Redesigning a nanobody against a DUF2280 protein

The starting design is a 115-residue nanobody (VHH) that the prediction cannot place reliably on its target, a DUF2280 domain-containing protein from Sphingomonadaceae. Every structure and binding outcome here is computed, with no affinity measurement behind it.

Target sequence, possibly one domain of the protein: MAELSNDAKLAIVQGLARFSTPAEVVVMVKDEFGIETTVQQVRTYNPDHPKFEAGEKWRTIFQAVRKAYLEDISAIPIASQAFRLNALQKNYD

Starting nanobody: QVQLQESGGGLVQPGGSLRLSCAASGSISGISEMGWYRQPPGKQREWVATILRGGNIFYADSVKGRFAISRDNAKNTVYLQMNDLKPEDTAVYYCNAIKRGVQSWGQGTQVTVSS

In silico complex, binder last:
């Protein structure tokens, strides 16, 4: 199994922080990096998941990207209420 | 492929300041990230700070508000300004750079904070 590169880890964290599901992230990592991952592996990069183990660097980046994303979608003039509610609901996995 | 050289370490009293430098040379085009880690005596290396190519900056909780990372693109150098130093900041400090997902590490510079 190929080890995750630092660039792949960053992409995983950014995707999860923007509310991509672990399954969507698995597909993205394969498409962008040619690396096979699993949902279980990807979940270890989500600070809100009980299996989080990636470390302080990735928690810090996740939290900053999540905050920026939530601020960004709140500025969309015609953003659907369902889209914003779905993004907020994923915080309670 | 990327060579990193740290400098600026030394002995300082608690509450003092130091500025670390990390000069990048070699095949430096395409570096996406630079940062600092530290290894305290008898402990594992731990993350300190990161600066991304786009300018986004992140800090470990233990140094937030006391340390500042910056970059001089003309000199291909990142800096770590360390203020209000504490004995627990004693460590070998390492610079790293990421190019196309591959990490490069410097040799480290010793920082000792002793009362």
């Amino acid at each position: 199994m190929a080890e995750l590169s630092n660039d792949a880890k960053l992409a995983i964290v950014q995707g999860l922080a923007r509310f991509s599901t672990p399954a969507e992230v698995v597909v993205m990592v394969k498409d962008e990096f040619g690396i096979e991952t699993t949902v279980q592996q990807v979940r270890t990069y989500n600070p809100d998941h009980p299996k989080f183990e990636a470390g302080e660097k990735w928690r810090t980046i996740f939290q900053a990207v999540r905050k920026a994303y939530l601020e960004d979608i709140s500025a969309i003039p015609i953003a659907s209420q369902a889209f914003r509610l779905n993004a907020l609901q994923k915080n309670y996995d | 492929q990327v060579q990193l050289q740290e400098s600026g370490g030394g002995l300082v009293q608690p509450g003092g300041s130091l500025r670390l430098s990390c000069a990048a040379s070699g095949s430096i085009s395409g570096i996406s990230e630079m940062g600092w880690y530290r290894q305290p005596p008898g402990k594992q290396r731990e993350w300190v700070a990161t600066i991304l190519r786009g300018g986004n900056i992140f800090y470990a909780d233990s140094v937030k508000g006391r340390f500042a990372i910056s970059r001089d693109n003309a000199k291909n150098t990142v800096y770590l300004q360390m203020n209000d130093l504490k004995p627990e900041d004693t460590a070998v400090y390492y610079c790293n750079a990421i190019k196309r997902g591959v990490q490069s590490w410097g040799q480290g510079t010793q920082v000792t904070v002793s009362s």

Numbering runs sequentially along each chain and follows no antibody scheme. Residues belong to the nanobody unless marked as the target's. Each mutant is made from, and compared with, the working design, the leading sequence at that point.

1. Problem: Thr50 and Phe58 lie in CDR2, with no contacts that can be assigned. What happens when p.Thr50Gln lengthens one and p.Phe58Tyr adds a hydroxyl to the other? Solution: The mutant is predicted to bind worse and is dropped. Its position on the target remains uncertain, so contacts offer no explanation.

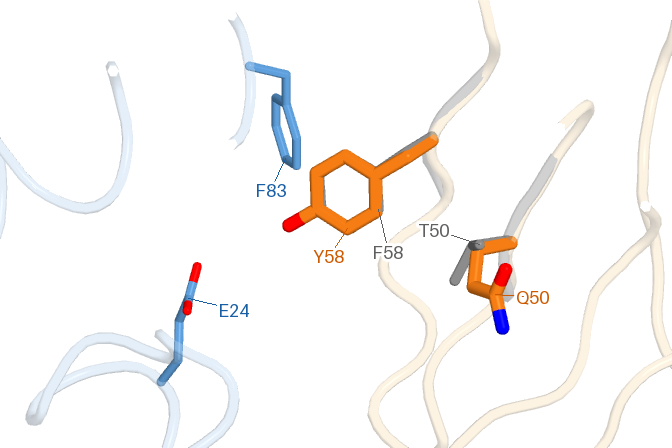
Substitutions p.Thr50Gln and p.Phe58Tyr near target Glu24 and Phe83, with the old binder laid onto the new pose, old side chains gray, new ones orange and target residues blue. Throughout, dashed lines are the polar contacts of just the one model drawn; a bond that most other predictions lack is treated as absent in the text.

2. Problem: Neither Phe58 nor Gly101 in CDR3 has a known partner. How does the design fare with p.Phe58Leu, which removes a ring, and p.Gly101Lys, which adds a positive charge? Solution: It comes out behind in the prediction. Again there is no dependable pose to interpret, and the starting design stays.

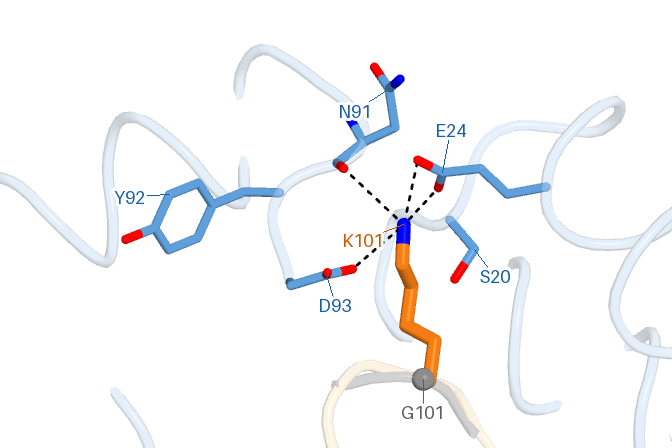
Substitution p.Gly101Lys near target Ser20, Glu24 and Tyr92, with the old binder laid onto the new pose.

3. Problem: Like Phe58, Arg100 in CDR3 has no assignable contacts. What do p.Phe58Val and p.Arg100Lys do? Solution: Predicted binding is about the same, and neither is kept. A pose does emerge, with Val58 against target Thr60 and Ile61 and the Lys100 backbone hydrogen-bonded to target Asp7, but it brings no clear advantage.

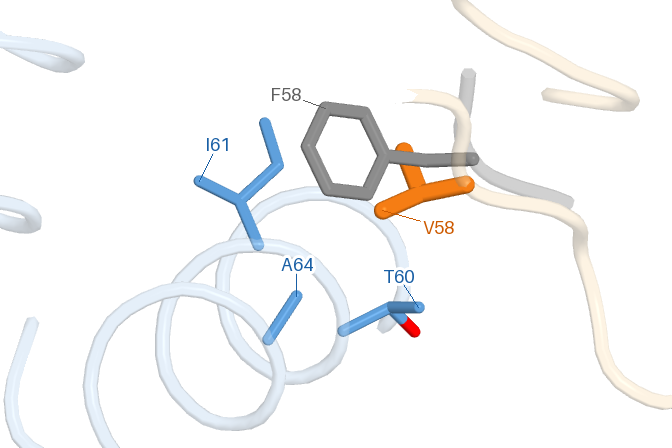
Substitution p.Phe58Val with target Thr60, Ile61 and Ala64.

4. Problem: Ser32 in CDR1 and Gln103 in CDR3 have no established partners either. What follows from adding a methyl group with p.Ser32Thr and a negative charge with p.Gln103Glu? Solution: This mutant is predicted to bind far better and becomes the working design. The nanobody now has a defined pose, yet Thr32 only grazes target Asp7 and Glu103 makes no lasting contact. These contacts do not explain so large a gain, and neither substitution can claim it alone.

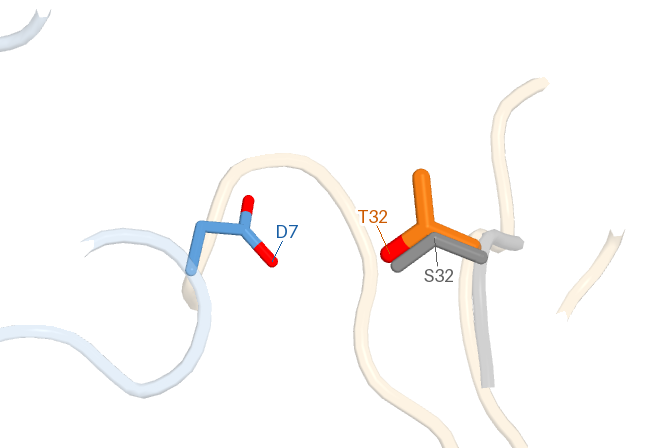
Substitution p.Ser32Thr with target Asp7.

5. Problem: Phe58 now rests on Ile61 and Ala64 of a target helix, and Ile98 in CDR3 rests on target Asn6. What is the effect of p.Phe58Leu with p.Ile98Ser? Solution: The pair is computed to be strongly unfavorable and is discarded. Leu58 meets target Thr60 and Ile61 but misses Ala64, while Ser98 touches and hydrogen-bonds to target Asn6. The new bond may not repay the loss of nonpolar surface at both positions.

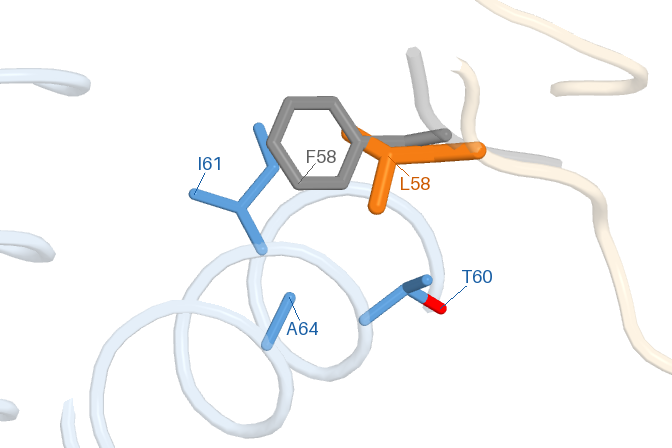
Substitution p.Phe58Leu with target Thr60, Ile61 and Ala64.

6. Problem: Phe58 covers target Ile61 and Ala64, and the Gly101 backbone hydrogen-bonds to target Asp7. What if each gains a hydroxyl, through p.Phe58Tyr and p.Gly101Ser? Solution: The mutant comes out ahead in the prediction, and both substitutions are carried forward. Tyr58 keeps the ring's contacts, Ser101 hydrogen-bonds to target Ser5, and framework Tyr37 gains a hydrogen bond to target Lys57. Adding polar contacts while preserving the packing may account for the gain.

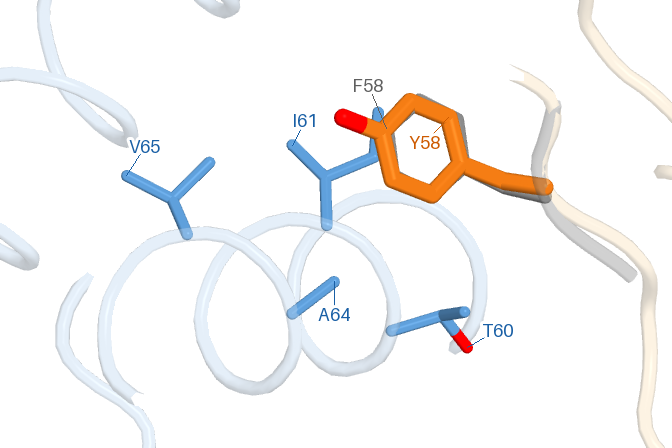
Substitution p.Phe58Tyr with target Thr60, Ile61, Ala64 and Val65.

7. Problem: Ile98 lies against target Asn6, which Glu103 only brushes. How do p.Ile98Asn and p.Glu103Tyr change matters? Solution: They are expected to hurt badly and are not kept. Both new residues touch target Asn6, Tyr103 hydrogen-bonds to it, and Asn98 and Thr32 bond to target Asp7. More hydrogen bonds need not mean better binding, since polar groups must shed water to form them. That cost, or losing the charge at 103, could be responsible.

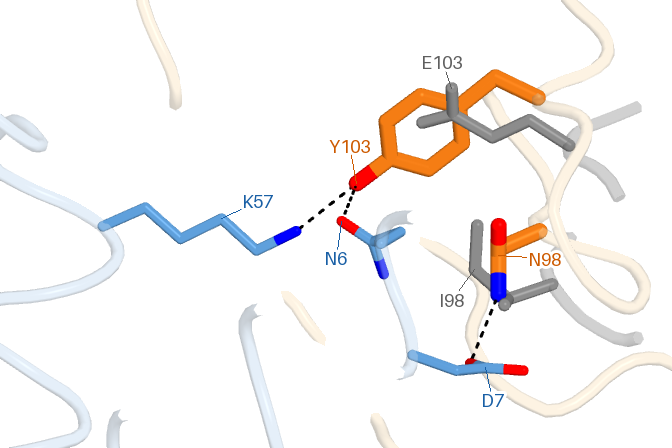
Substitutions p.Ile98Asn and p.Glu103Tyr with target Asn6, Asp7 and Lys57.

8. Problem: Ser101 hydrogen-bonds to target Ser5, and Glu103 is at the fringe of target Asn6. What comes of shortening both with p.Ser101Gly and p.Glu103Ser? Solution: Predicted binding is far worse, so the working design stands. The pose shifts, the Gly101 backbone bonds to the backbone of target Asn6 and to target Asp7, and Ser103 finds no stable partner. Tyr37 loses its bond to target Lys57, perhaps a cost of the shift.

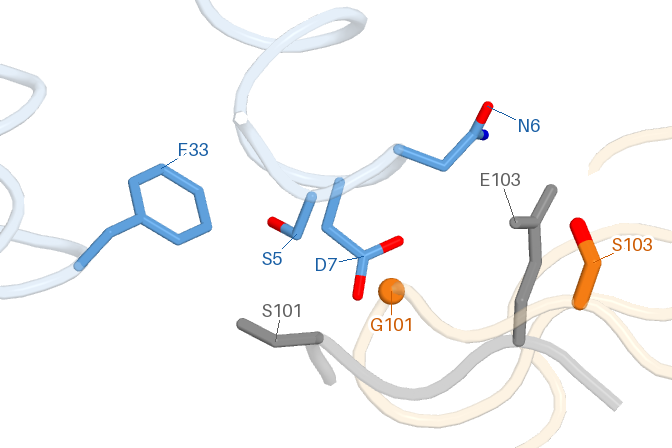
Substitutions p.Ser101Gly and p.Glu103Ser with target Ser5, Asn6, Asp7 and Phe33.

9. Problem: Tyr58 sits on target Ile61 and Ala64, while Arg100 lightly touches target Asp7. What happens with two nonpolar replacements, p.Tyr58Met and p.Arg100Leu? Solution: The mutant falls far behind in the prediction and is set aside. It can no longer be placed reliably. Losing either the flat ring or the positive charge near target Asp7 might be the cause.

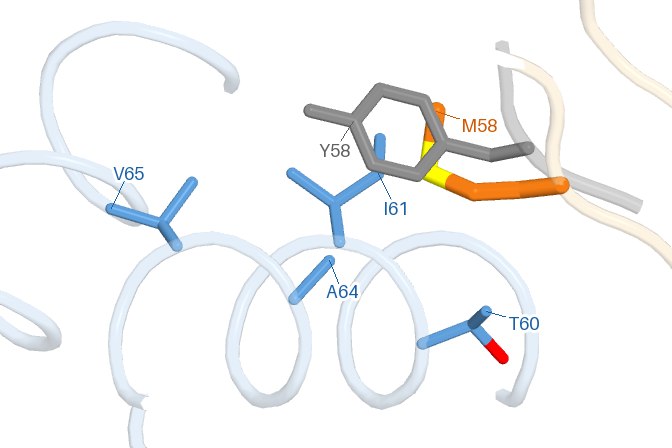
Substitution p.Tyr58Met with target Thr60, Ile61, Ala64 and Val65.

10. Problem: With Ser101 bonded to target Ser5 and Glu103 skimming target Asn6, what do p.Ser101Gly and p.Glu103Gln, both starting residues, do? Solution: The reversions are computed to be highly unfavorable and are rejected. The Gly101 backbone and Thr32 hydrogen-bond to target Asp7, and Gln103 has no consistent contact. Glutamine is nearly the shape of glutamate, so charge may matter, though the lost serine could also explain the result.

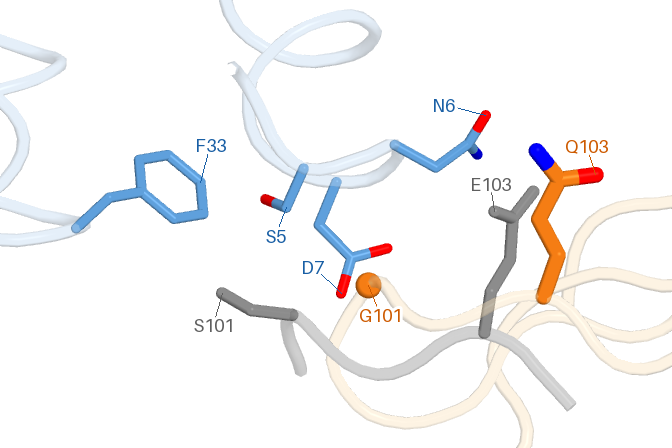
Substitutions p.Ser101Gly and p.Glu103Gln with target Ser5, Asn6, Asp7 and Phe33.

11. Problem: Ile98 contacts target Asn6, and Arg100 just reaches target Asp7. How does the conservative pair p.Ile98Leu and p.Arg100Lys fare? Solution: It is predicted to bind worse and is dropped. The new residues make the same contacts, but Tyr37 loses its bond to target Lys57 and Leu52 in CDR2 leaves target Leu10. Small changes in CDR3 shape seem to disturb the fit elsewhere.

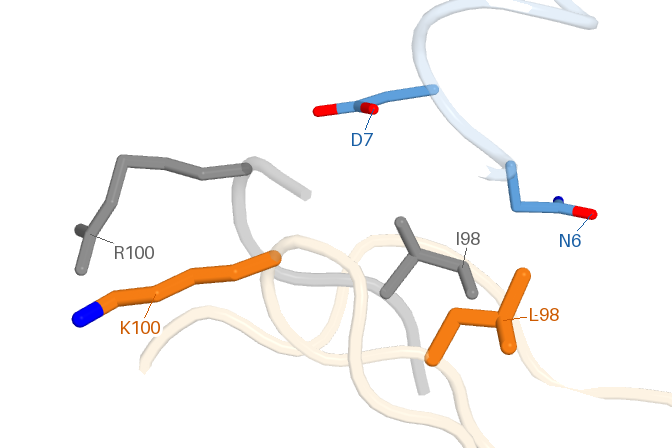
Substitutions p.Ile98Leu and p.Arg100Lys with target Asn6 and Asp7.

12. Problem: Ile98 leans on target Asn6, while its neighbor Lys99 has no regular partner. What results from trimming both with p.Ile98Ala and p.Lys99Gly? Solution: The pair is expected to help and joins the working design. Ala98 still touches target Asn6, and Gly99 forms a backbone-to-backbone hydrogen bond with target Asp7. Thr32 now presses against and bonds to that aspartate. The Arg100 backbone bonds to target Ser5, although Ser101 loses its bond there and Tyr37 its bond to target Lys57. Less bulk probably lets the loop's backbone settle closer.

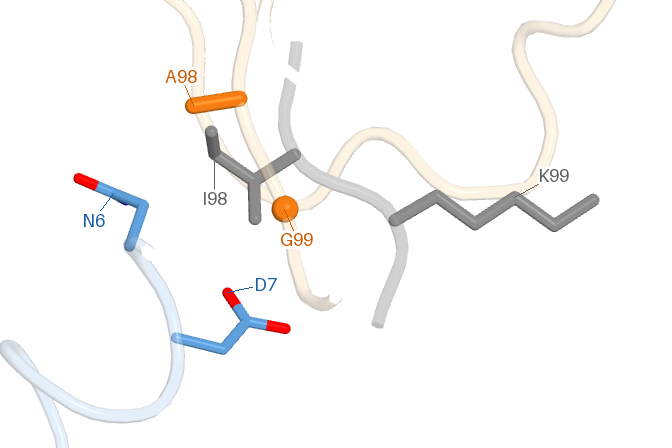
Substitutions p.Ile98Ala and p.Lys99Gly with target Asn6 and Asp7.

13. Problem: Thr50 grazes target Lys57, and Gly99 bonds to the backbone of target Asp7. What is the effect of enlarging both with p.Thr50Gln and p.Gly99Arg? Solution: The mutant is predicted to bind far worse and is discarded. No trustworthy pose remains. Crowding at either site is plausible, and Gln50 was also part of the unfavorable first mutant.

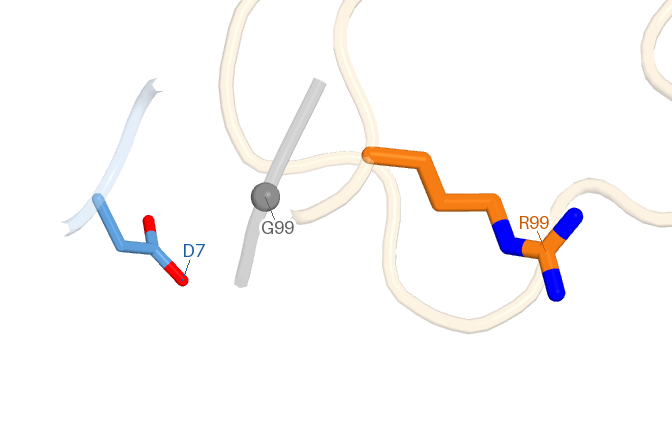
Substitution p.Gly99Arg with target Asp7.

14. Problem: Tyr58 spans target Thr60, Ile61 and Ala64, and Gly99 holds the backbone of target Asp7. What if p.Tyr58Phe accompanies p.Gly99Arg? Solution: This mutant comes out behind in the prediction and is not adopted. Phe58 keeps the same partners, but Arg99 only brushes target Asp7, and Arg100 stops packing against it. Tyr37 regains its bond to target Lys57 and Glu103 settles against target Asn6, apparently too little compensation. The lost contacts point toward position 99.

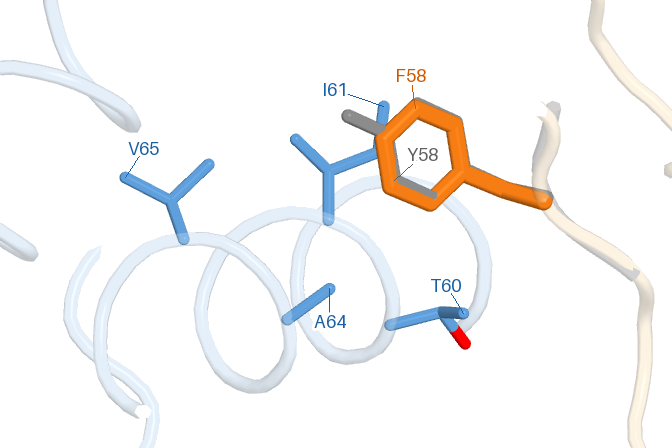
Substitution p.Tyr58Phe with target Thr60, Ile61, Ala64 and Val65.

15. Problem: Thr32 both touches and hydrogen-bonds to target Asp7, while Tyr59 in CDR2 skims target Thr60. What do p.Thr32Ser and p.Tyr59Lys change? Solution: The prediction is essentially level, and the working design stays. Ser32 keeps the hydrogen bond without the packing, and Lys59 is as peripheral as the tyrosine. Unless two effects cancel, neither the methyl group nor this ring contributes much.

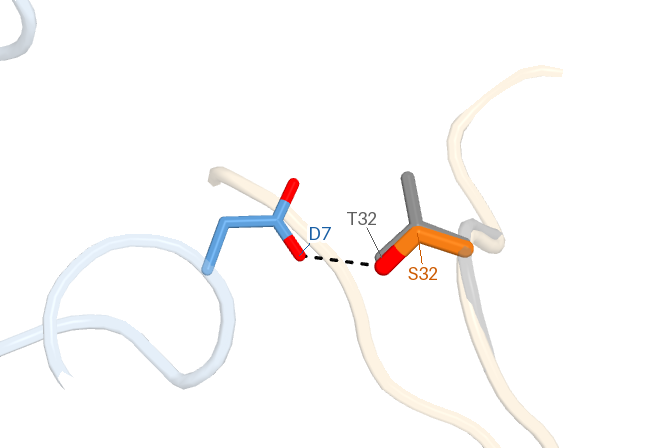
Substitution p.Thr32Ser with target Asp7.

16. Problem: Thr32 and Gly99 both hydrogen-bond to target Asp7. How does p.Thr32Ser fare alongside p.Gly99Lys? Solution: The combination is computed to be unfavorable and is dropped. Ser32 retains its bond, but Lys99 makes only glancing contact with target Asp7, and Arg100 no longer lies against it. Since Ser32 appeared tolerated in the previous mutant, Lys99 is the likelier cause, despite a charge opposite to the aspartate's.

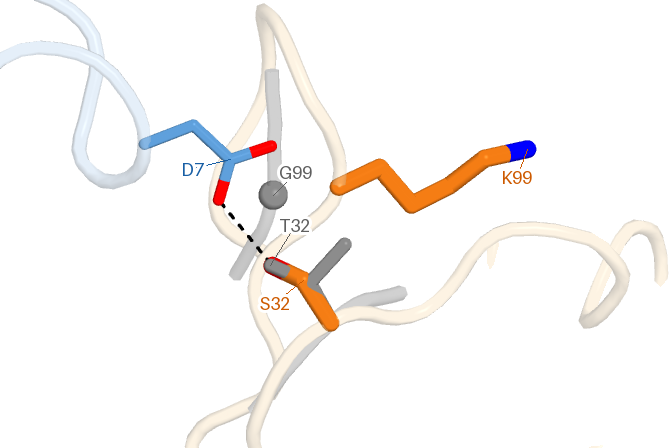
Substitutions p.Thr32Ser and p.Gly99Lys with target Asp7.

17. Problem: Tyr59 lightly touches target Thr60, and Gly99 pairs with the backbone of target Asp7. What about the uncharged replacements p.Tyr59Gln and p.Gly99Thr? Solution: They are expected to hurt and are left out. Gln59 stays marginal, and Glu103 gains contact with target Asn6. Thr99 loses the backbone bond, and Arg100 again loses its packing against target Asp7. Arginine, lysine and threonine all share this pattern, suggesting that position 99 needs glycine's small size or backbone freedom.

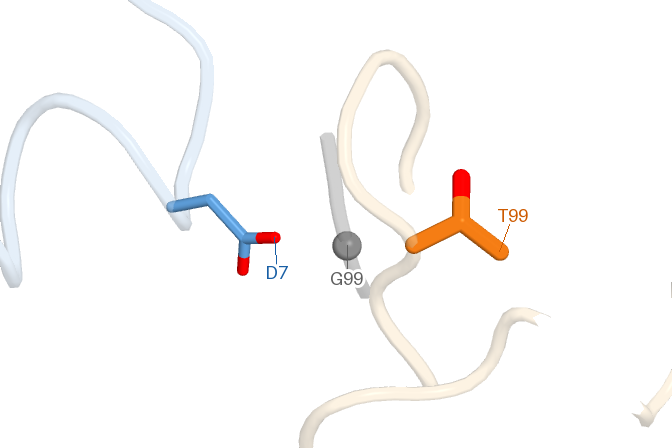
Substitution p.Gly99Thr with target Asp7.

18. Problem: Glu33 in CDR1 touches and hydrogen-bonds to target Asn6 and forms a salt bridge with target Lys57. Arg100 lies against target Asp7 and Phe33, bonds through its backbone to target Ser5 and Asp7, and bonds to the backbone of target Glu32. What follows from p.Glu33Asn with p.Arg100His? Solution: Predicted binding is far worse, and the mutant is rejected. The pose becomes uncertain. Asparagine cannot form the salt bridge, and histidine is shorter than arginine and mostly neutral, so either could undo the interface.

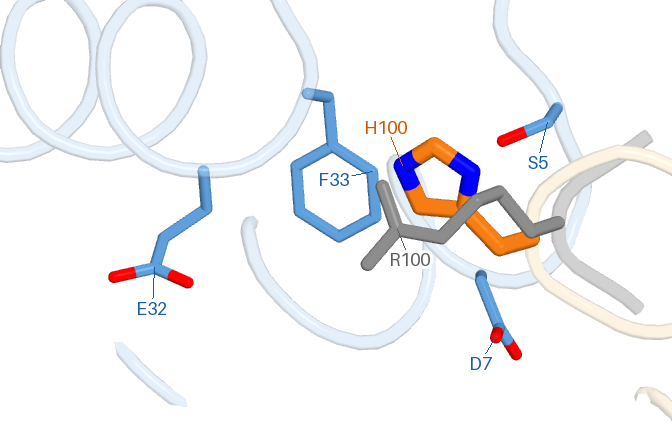
Substitution p.Arg100His with target Ser5, Asp7, Glu32 and Phe33.

The best design overall is mutant 12, which carries p.Ser32Thr, p.Phe58Tyr, p.Ile98Ala, p.Lys99Gly, p.Gly101Ser and p.Gln103Glu. It is predicted to bind far better than the starting design, with a confidently modelled interface.

Final nanobody: QVQLQESGGGLVQPGGSLRLSCAASGSISGITEMGWYRQPPGKQREWVATILRGGNIYYADSVKGRFAISRDNAKNTVYLQMNDLKPEDTAVYYCNAAGRSVESWGQGTQVTVSS

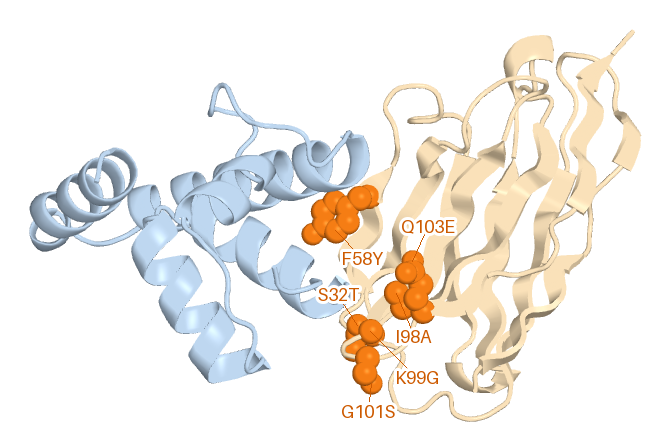
The whole final complex, with the target pale blue, the binder pale orange and side chains that differ from the start shown as orange spheres.

Because substitutions came in pairs, preferences at single positions are inferences. Around target Ser5, Asn6 and Asp7, the predictions favor a close approach by the CDR3 backbone: small, nonpolar Ala98, then glycine at 99, then Arg100 reaching toward target Glu32 and Phe33. A small hydroxyl side chain at 32, threonine or serine, supplies another hydrogen bond to target Asp7, and acidic Glu33 links target Asn6 and Lys57.

Along the target helix bearing Thr60, Ile61 and Ala64, the predictions favor an aromatic ring at 58, with tyrosine in the best design. Framework Trp47 covers target Glu56, Lys57 and Thr60, and Leu52 meets target Leu10. The backbone of framework Asp61 bonds to target Glu56, although their like charges sit close together. None of these three nanobody positions was varied. Position 59 appears tolerant, while Ser101 and Glu103 seem worth keeping despite making little direct contact.

The predictions argue against a side chain at 99, polar residues at 98, glutamine at 50, and giving up the ring at 58 or the charges at 33, 100 and 103. They favor a snug fit around target Asn6 and Asp7 over simply adding hydrogen bonds.